Interviewer: The target is a cyclophilin-like domain-containing protein from Alteromonadales, and the binder is a nanobody.

Target sequence: MLVIQVGEHTLTADFADNSSAAALQQKLQQGPVTIDMRDYGGMEKVGDLGFTLPRNDEQMDTEAGDIILYLGKAFVIYYDHNSWSLTRLARVNNVSAAEMKRILTGQQLSVTLSLAE

Starting nanobody: QVQLVESGGGLVQPRGSLRLSCAASGFTVSRTRMSWYRQAPGKEREMVSTISHSGGYTNYSDSVKGRFTISRDNAKNTVYLHMNSLKPEDTAVYYCNAGPGPFGPWGQGTQVTVSS

Structure prediction before any mutation:
Amino acid sequence: MLVIQVGEHTLTADFADNSSAAALQQKLQQGPVTIDMRDYGGMEKVGDLGFTLPRNDEQMDTEAGDIILYLGKAFVIYYDHNSWSLTRLARVNNVSAAEMKRILTGQQLSVTLSLAE
Amino acid sequence: QVQLVESGGGLVQPRGSLRLSCAASGFTVSRTRMSWYRQAPGKEREMVSTISHSGGYTNYSDSVKGRFTISRDNAKNTVYLHMNSLKPEDTAVYYCNAGPGPFGPWGQGTQVTVSS
């Protein structure tokens, strides 16, 4: 299970069943990763992972709680809708769409990725 | 192949108006969040406006709110930026963008120059 720490908030997410998600999980077994994220368009947070993962792009419609890999290097947390060719990494399982928006709305956030015990 | 081609830029007097166009190919703008960004010399590229995939939600930076309007023509697969009450501070290269954040795809840009 993916853990995303955003300030005092803890999001948990179920990993997708694909090689991109598996590669992220293996990377996090080596330790937590911290990403500086910025808000784009009022519907997503985006940051650079600092490393490259395999791509498994498919056309999809996002919603709040979707955790996405873009271009093999960008980590994206959605809190609203878009339609694009994207790689699913995980799905948030402990926070509603409305709460996602409240937690993630803002210009910059630092988030820490880790694995649950 | 995804392509974005901006047009409609030019030299304009203060308080003037322009309409920028972004012609898209390789994807359907009606299903995609589309954005306009701009970059002035020596500055970082900044978001100007965004329109949701459905067209029911639009967003504007504070510096352009009330003066600029984003719109979409799905039949032409084209997004527009209607710019009114232009100021010298609006001088920049304007870029059309699709997909997550600032990573692209991007067009080549169109220059807007507002005389001072």
């Amino acid at each position: 299970m993916l853990v995303i720490q955003v300030g005092e908030h803890t999001l948990t997410a179920d990993f997708a069943d694909n090689s991109s998600a598996a590669a992220l999980q293996q990377k996090l077994q080596q330790g937590p990763v911290t990403i500086d994220m910025r808000d784009y368009g009022g519907m997503e947070k985006v940051g650079d992972l600092g490393f490259t993962l395999p791509r498994n792009d498919e056309q999809m419609d996002t919603e709040a709680g979707d955790i996405i890999l873009y271009l093999g290097k960008a980590f994206v947390i959605y809190y609203d809708h878009n339609s694009w060719s994207l790689t699913r990494l995980a799905r948030v399982n402990n926070v509603s769409a409305a709460e996602m928006k409240r937690i993630l709305t803002g210009q910059q956030l630092s988030v820490t990725l880790s694995l649950a015990e | 192949q995804v392509q974005l081609v901006e047009s409609g830029g030019g030299l304009v007097q203060p308080r003037g108006s322009l309409r920028l166009s972004c012609a898209a190919s390789g994807f359907t703008v009606s299903r995609t969040r589309m954005s306009w960004y701009r970059q002035a010399p020596g500055k970082e590229r900044e978001m100007v406006s965004t329109i949701s995939h459905s067209g029911g939600y639009t967003n504007y930076s504070d510096s352009v709110k009330g003066r600029f309007t984003i719109s979409r023509d799905n039949a032409k697969n084209t997004v527009y930026l209607h710019m009114n009450s232009l100021k010298p501070e609006d001088t920049a290269v304007y870029y059309c963008n699709a997909g997550p954040g600032p990573f692209g795809p991007w067009g080549q840009g169109t220059q807007v120059t507002v005389s001072s």

Where is the site?

Designer: It lies across several strands and their adjoining loops. All structures and binding outcomes here are computed predictions, not measurements. Numbering runs sequentially along each chain, without an antibody scheme.

The binder's F27 and T32 in CDR1, and A98, P100 and P105 in CDR3, gather around target W84. CDR3 also covers target Y40 and Y70, while CDR2 meets target G41 and H81. Binder R31 and R33 form salt bridges with target D61 and E44, respectively.

Interviewer: Is the first trial, F27Y+P100N, predicted to strengthen or weaken binding?

Designer: Predicted to weaken it greatly. Binder F27 rests on target W84, and P100 on Y70, W84 and L86, but the variant has no reliable placement. A polar asparagine may suit that hydrophobic patch poorly, though either edit could be responsible.

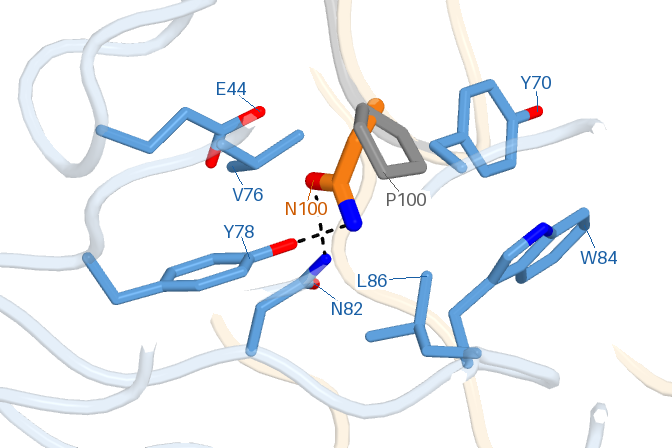
P100N near target Y70, W84 and L86, with the old side chain gray, the new one orange and target residues blue. Here and below, any dashes link polar atoms that lie close in one sampled model; the description keeps to bonds found in a majority of the models.

Interviewer: What's the likely effect of P102T+F103Y?

Designer: A predicted gain in binding, so this becomes the baseline. In CDR3, position 102 still touches target Y40, and 103 still lies against V46, Y70, K73 and A74. Binder H53 gains a hydrogen bond to the target's H81 backbone. Replacing proline may let the loop settle differently, but neither edit can take sole credit.

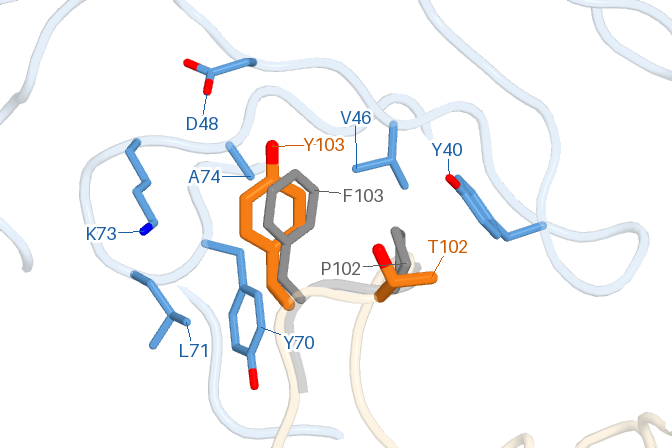
P102T+F103Y with target Y40, V46, Y70, K73 and A74.

Interviewer: Does T32S reduce the binder's affinity?

Designer: Yes, predicted affinity drops sharply. Serine lacks threonine's methyl group, yet keeps both the hydrogen bond to the target's S83 backbone and the packing against W84. The contacts don't explain this loss.

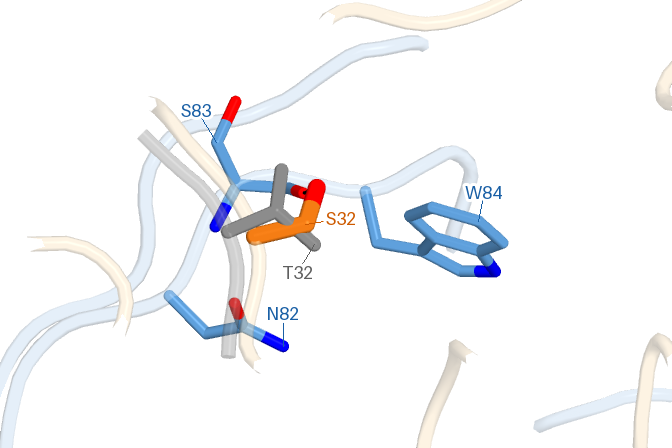
T32S beside target N82, S83 and W84.

Interviewer: Give me a call on G101N: keep, cut, or indifferent?

Designer: Cut; modelled binding is far worse. This CDR3 glycine makes a backbone hydrogen bond to target E44, and with asparagine the binder's position becomes uncertain. The loop probably needs glycine's small size or unusual backbone angles.

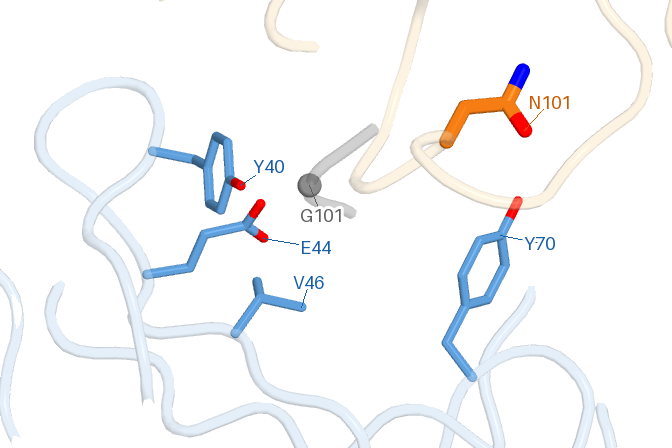
G101N laid onto the baseline's pose, near target Y40, E44, V46 and Y70.

Interviewer: Sort Y57N+G101I into one of three bins: stronger binder, weaker binder, or no change.

Designer: A much weaker binder, as predicted. In CDR2, Y57 leans on target G41, whereas N57 only grazes D80. Binder I101 reaches target Y40 but loses the backbone bond to E44. That fits a need for glycine, although the edit at 57 may contribute.

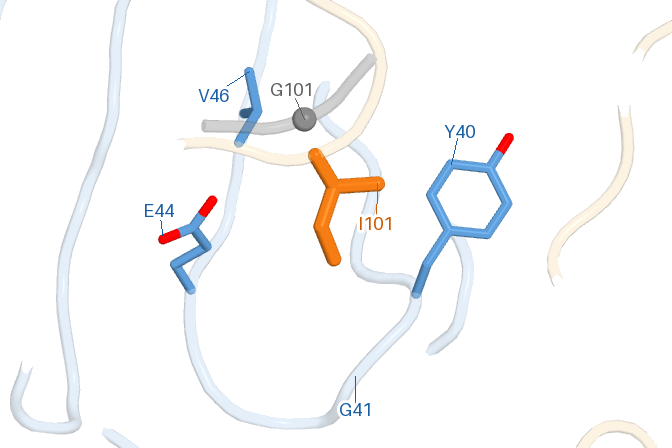
G101I among target Y40, G41, E44 and V46.

Interviewer: Is R31K+T102P predicted to strengthen or weaken binding?

Designer: Predicted to weaken it. Lysine keeps the backbone bond to target S83 and packs there, but loses the D61 salt bridge. Proline still touches target Y40, and binder Y103 adds contact with L71. Arginine's longer reach may matter, though the restored proline could also cost something.

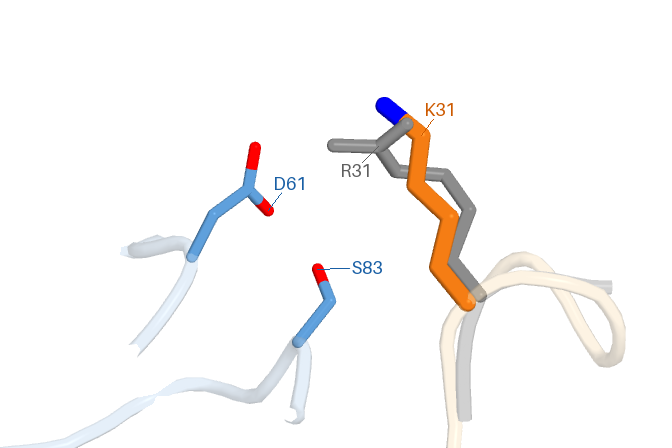
R31K with target D61 and S83.

Interviewer: What's the likely effect of T32D+T50F+G99L?

Designer: A large predicted loss, with no dependable pose. In the baseline, binder T32 meets target S83 and W84, T50 sits against G41, and G99 skims E44, Y70 and W84. Added charge or bulk may be hard to fit so close to the target, but the edits can't be separated.

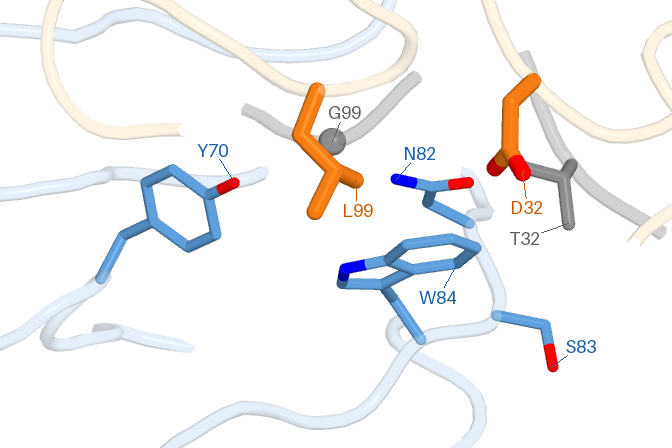
T32D+G99L near target Y70, N82, S83 and W84.

Interviewer: Does F27P+R31G+Y57F reduce affinity?

Designer: Yes, computed affinity falls a long way. Position 27 leaves target W84, 31 keeps its S83 backbone bond but loses the D61 salt bridge, and 57 now only brushes G41. Binder V29 picks up target W84 and T32 bonds to N82, apparently too little to compensate.

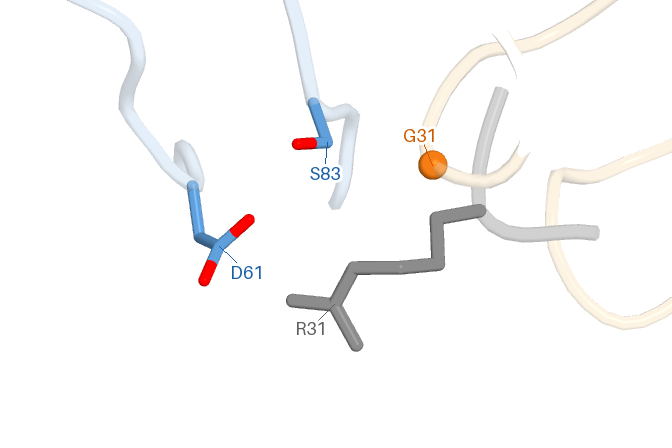
R31G beside target D61 and S83.

Interviewer: Keep, cut, or indifferent on Y103I?

Designer: Cut; predicted binding worsens. Tyrosine spans target V46, Y70, K73 and A74, while isoleucine retains only Y70. The lost coverage may matter in this baseline, or a side chain branched near the backbone may fit the loop badly.

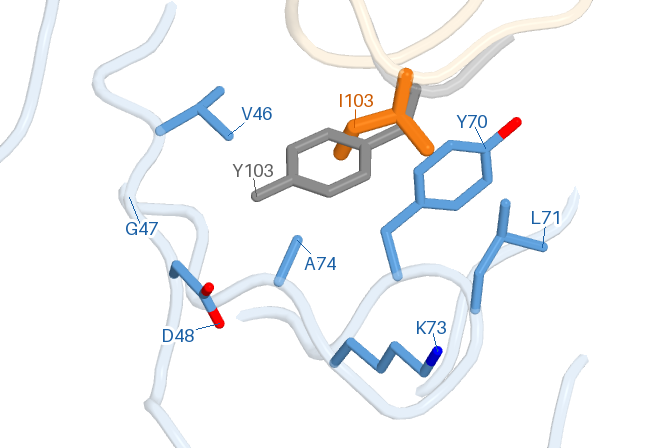
Y103I with target V46, Y70, K73 and A74.

Interviewer: Which bin for P100G: stronger, weaker, or no change?

Designer: Far weaker in the prediction. Proline nestles among target Y70, V76, W84 and L86, and the glycine variant finds no convincing placement. This single edit suggests that the ring fills the hydrophobic patch, stiffens CDR3, or both.

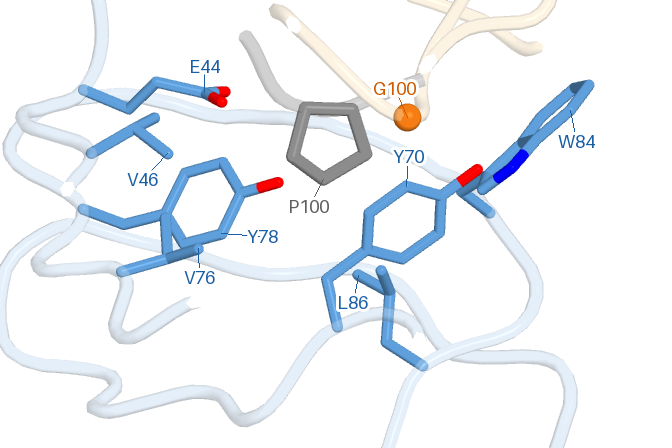
P100G among target Y70, V76, W84 and L86.

Interviewer: Is T102L+Y103F expected to strengthen or weaken binding?

Designer: Expected to weaken it. Leucine extends from target Y40 to V46 and G47. Phenylalanine keeps target K73 and A74 but trades V46 and Y70 for D48. The binder's framework E44 also gains a salt bridge with target R38. Leucine may be nudging the neighbouring ring aside, so new contacts needn't mean a better fit.

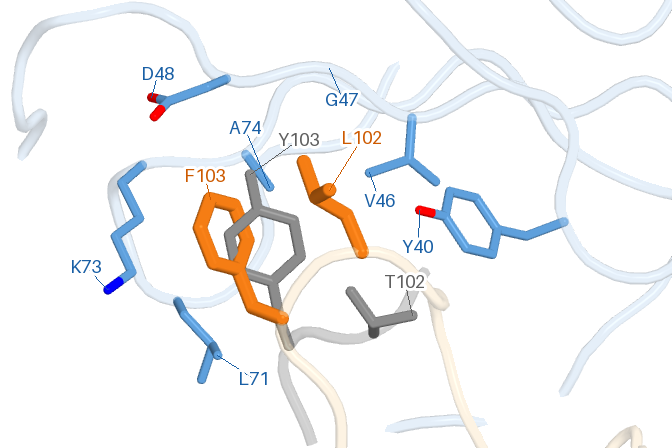
T102L+Y103F with target Y40, V46, G47, D48, K73 and A74.

Interviewer: What's the likely effect of P105A?

Designer: A loss in modelled binding. Alanine still touches target W84, but neighbouring binder G104 loses its backbone hydrogen bond to target Y70. Proline's constrained ring probably holds this end of CDR3 in shape for that bond.

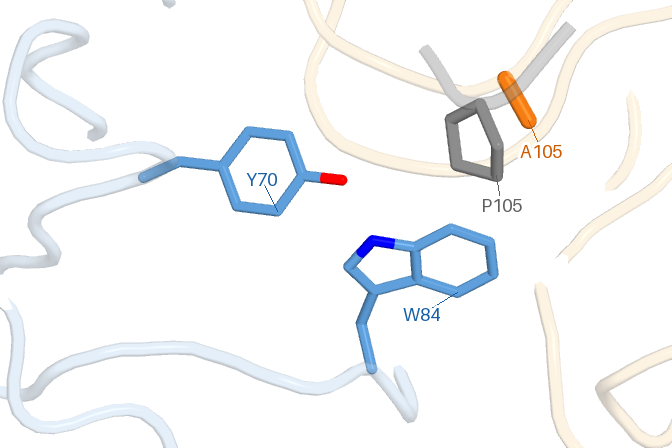
P105A near target Y70 and W84.

Interviewer: Does T32I reduce affinity?

Designer: Yes, it's predicted to. Isoleucine lies against target S83 and W84 but has no hydroxyl to bond with the S83 backbone. Binder R31 loses its own backbone bond to S83 too, which suggests that a small hydroxyl side chain helps seat this stretch of CDR1.

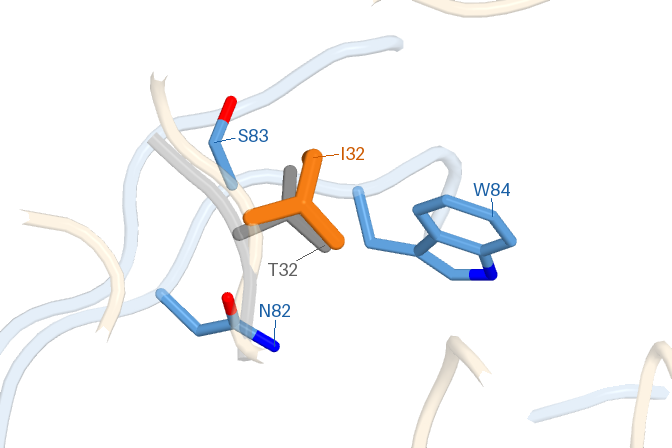
T32I beside target N82, S83 and W84.

Interviewer: Your call on S52R: keep, cut, or indifferent?

Designer: Keep; predicted binding improves greatly, making this the baseline. The CDR2 serine has no lasting target contact. Arginine hydrogen-bonds to the backbones of target G41 and G42, lies against M43 and D80, and forms a salt bridge with D80. Its length and charged tip seem to span a gap that serine cannot. The gain comes despite binder R33 losing its salt bridge to target E44, and H53 its bond to H81.

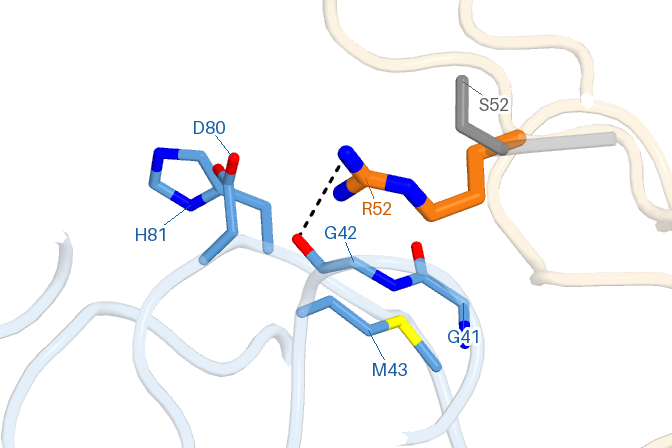
S52R with target G41, G42, M43 and D80.

Interviewer: Sort R52S+T102W: stronger, weaker, or no change?

Designer: Much weaker, by prediction. Serine merely grazes target M43, and tryptophan touches Y40 just as threonine does. Binder R33 regains target E44, Y37 meets target Y40, and T50 replaces Y57 against target G41. Losing arginine's network is the likeliest cause, though tryptophan's share is unknown.

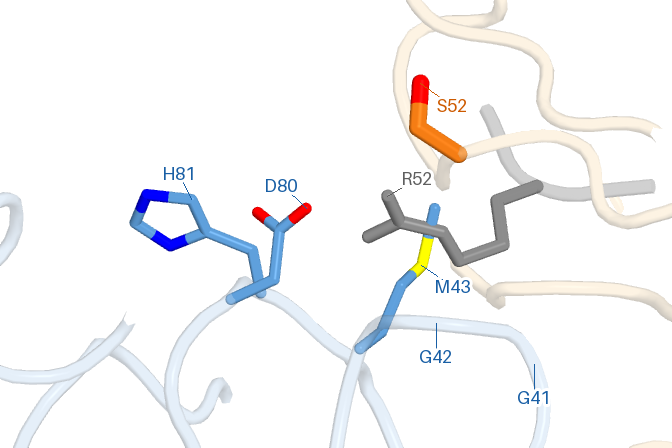
R52S with target G41, G42, M43 and D80.

Interviewer: Is M34V predicted to strengthen or weaken binding?

Designer: Neither; predicted binding stays about the same, and the baseline stands. Neither side chain at this CDR1 position makes steady contact with the target, which may be why the swap is tolerated.

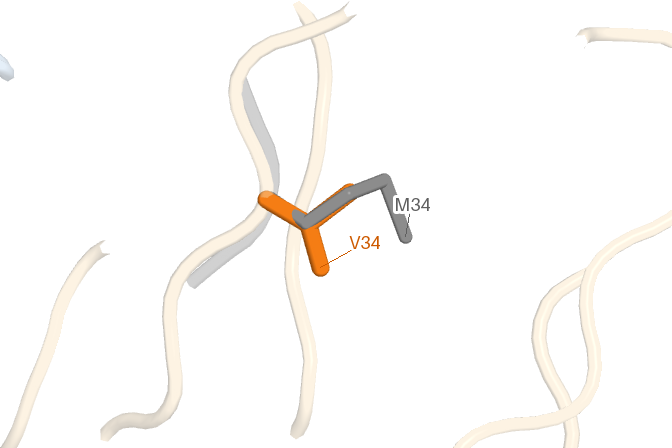
M34V, with no target residue close enough to be drawn.

Interviewer: What's the likely effect of T32S+M34V+H53G?

Designer: A predicted gain, and all three edits enter the baseline. S32 keeps the contacts with target S83 and W84, while 34 and 53 have no steady target contact before or after. Binder R52 and Y57 both lose their hold on target G41, so the contacts don't explain the gain. Alone, T32S is very unfavorable in an earlier baseline and M34V is neutral. Glycine might ease CDR2 around R52, but no trial isolates it.

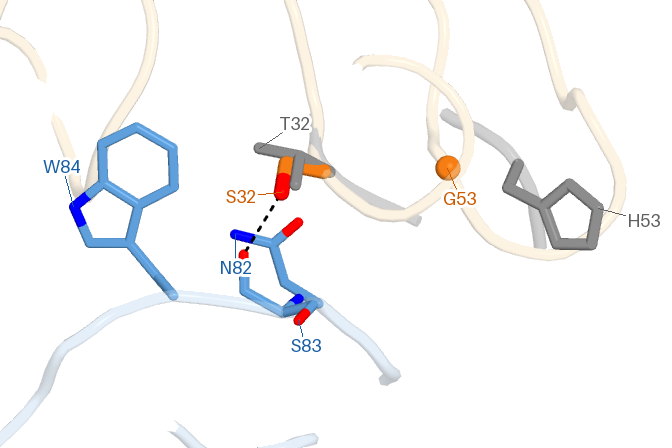
T32S+H53G with target N82, S83 and W84.

Interviewer: Does Y103N reduce affinity?

Designer: No, predicted affinity is about level, and the baseline keeps tyrosine. Asparagine holds target Y70 but gives up V46, K73 and A74, while binder R52 gains packing against target D80. Isoleucine sheds the same contacts and fares worse, so coverage alone can't explain both results. Side-chain shape or the changed baseline may matter.

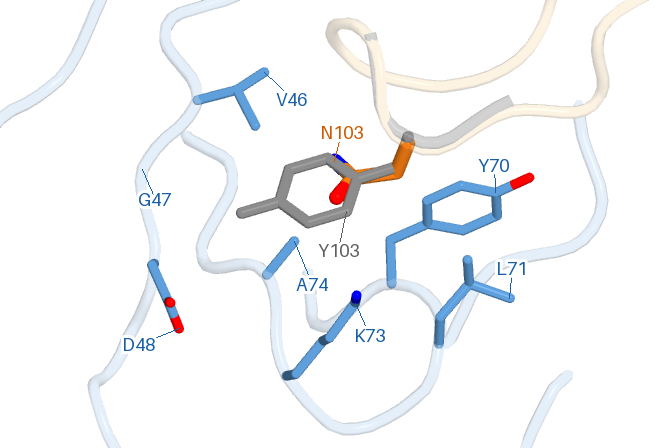
Y103N with target V46, Y70, K73 and A74.

Interviewer: Which design comes out best overall?

Designer: The one carrying T32S+M34V+S52R+H53G+P102T+F103Y. It is predicted to bind far better than the start, and its interface is modelled with confidence.

Final sequence: QVQLVESGGGLVQPRGSLRLSCAASGFTVSRSRVSWYRQAPGKEREMVSTIRGSGGYTNYSDSVKGRFTISRDNAKNTVYLHMNSLKPEDTAVYYCNAGPGTYGPWGQGTQVTVSS

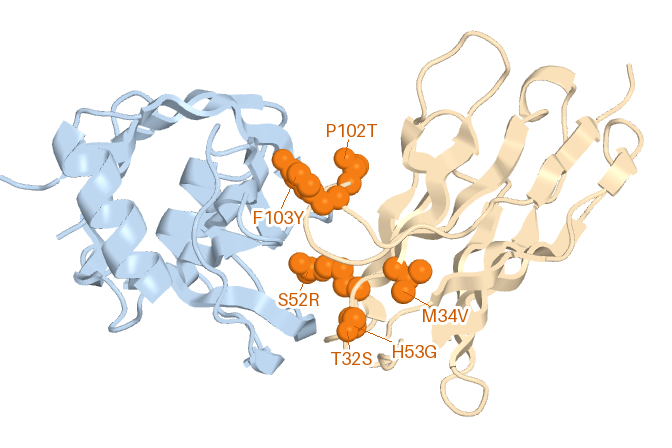
The whole final complex, with the target pale blue, the binder pale orange and side chains that differ from the start as orange spheres.

Interviewer: What does this target want from a binder?

Designer: The predictions favor a largely nonpolar cradle around target W84, built from binder V2, F27, S32, A98, P100 and P105. In CDR3 they favor prolines at 100 and 105 and glycine at 101, with the backbones of G101 and G104 bonding to target E44 and Y70. Threonine at 102 and tyrosine at 103 do well as a pair, covering target Y40 and the patch around Y70, although 103 can tolerate asparagine.

In the other loops, they favor arginine at 52, the clearest gain from a single edit, reaching target D80 and the G42 backbone even with the target's positively charged K101 nearby. Arginine at 31 pairs with target D61, though its support comes only from combined edits. Position 32 suits a small hydroxyl side chain for the target's S83 backbone, with serine succeeding only alongside other changes.

The predictions argue against replacing the prolines at 100 and 105, adding a side chain at 101, or putting isoleucine at 32 or 103. They favor preserving the shape and backbone hydrogen bonds of CDR3, and extending the interface with a long, positively charged side chain from CDR2.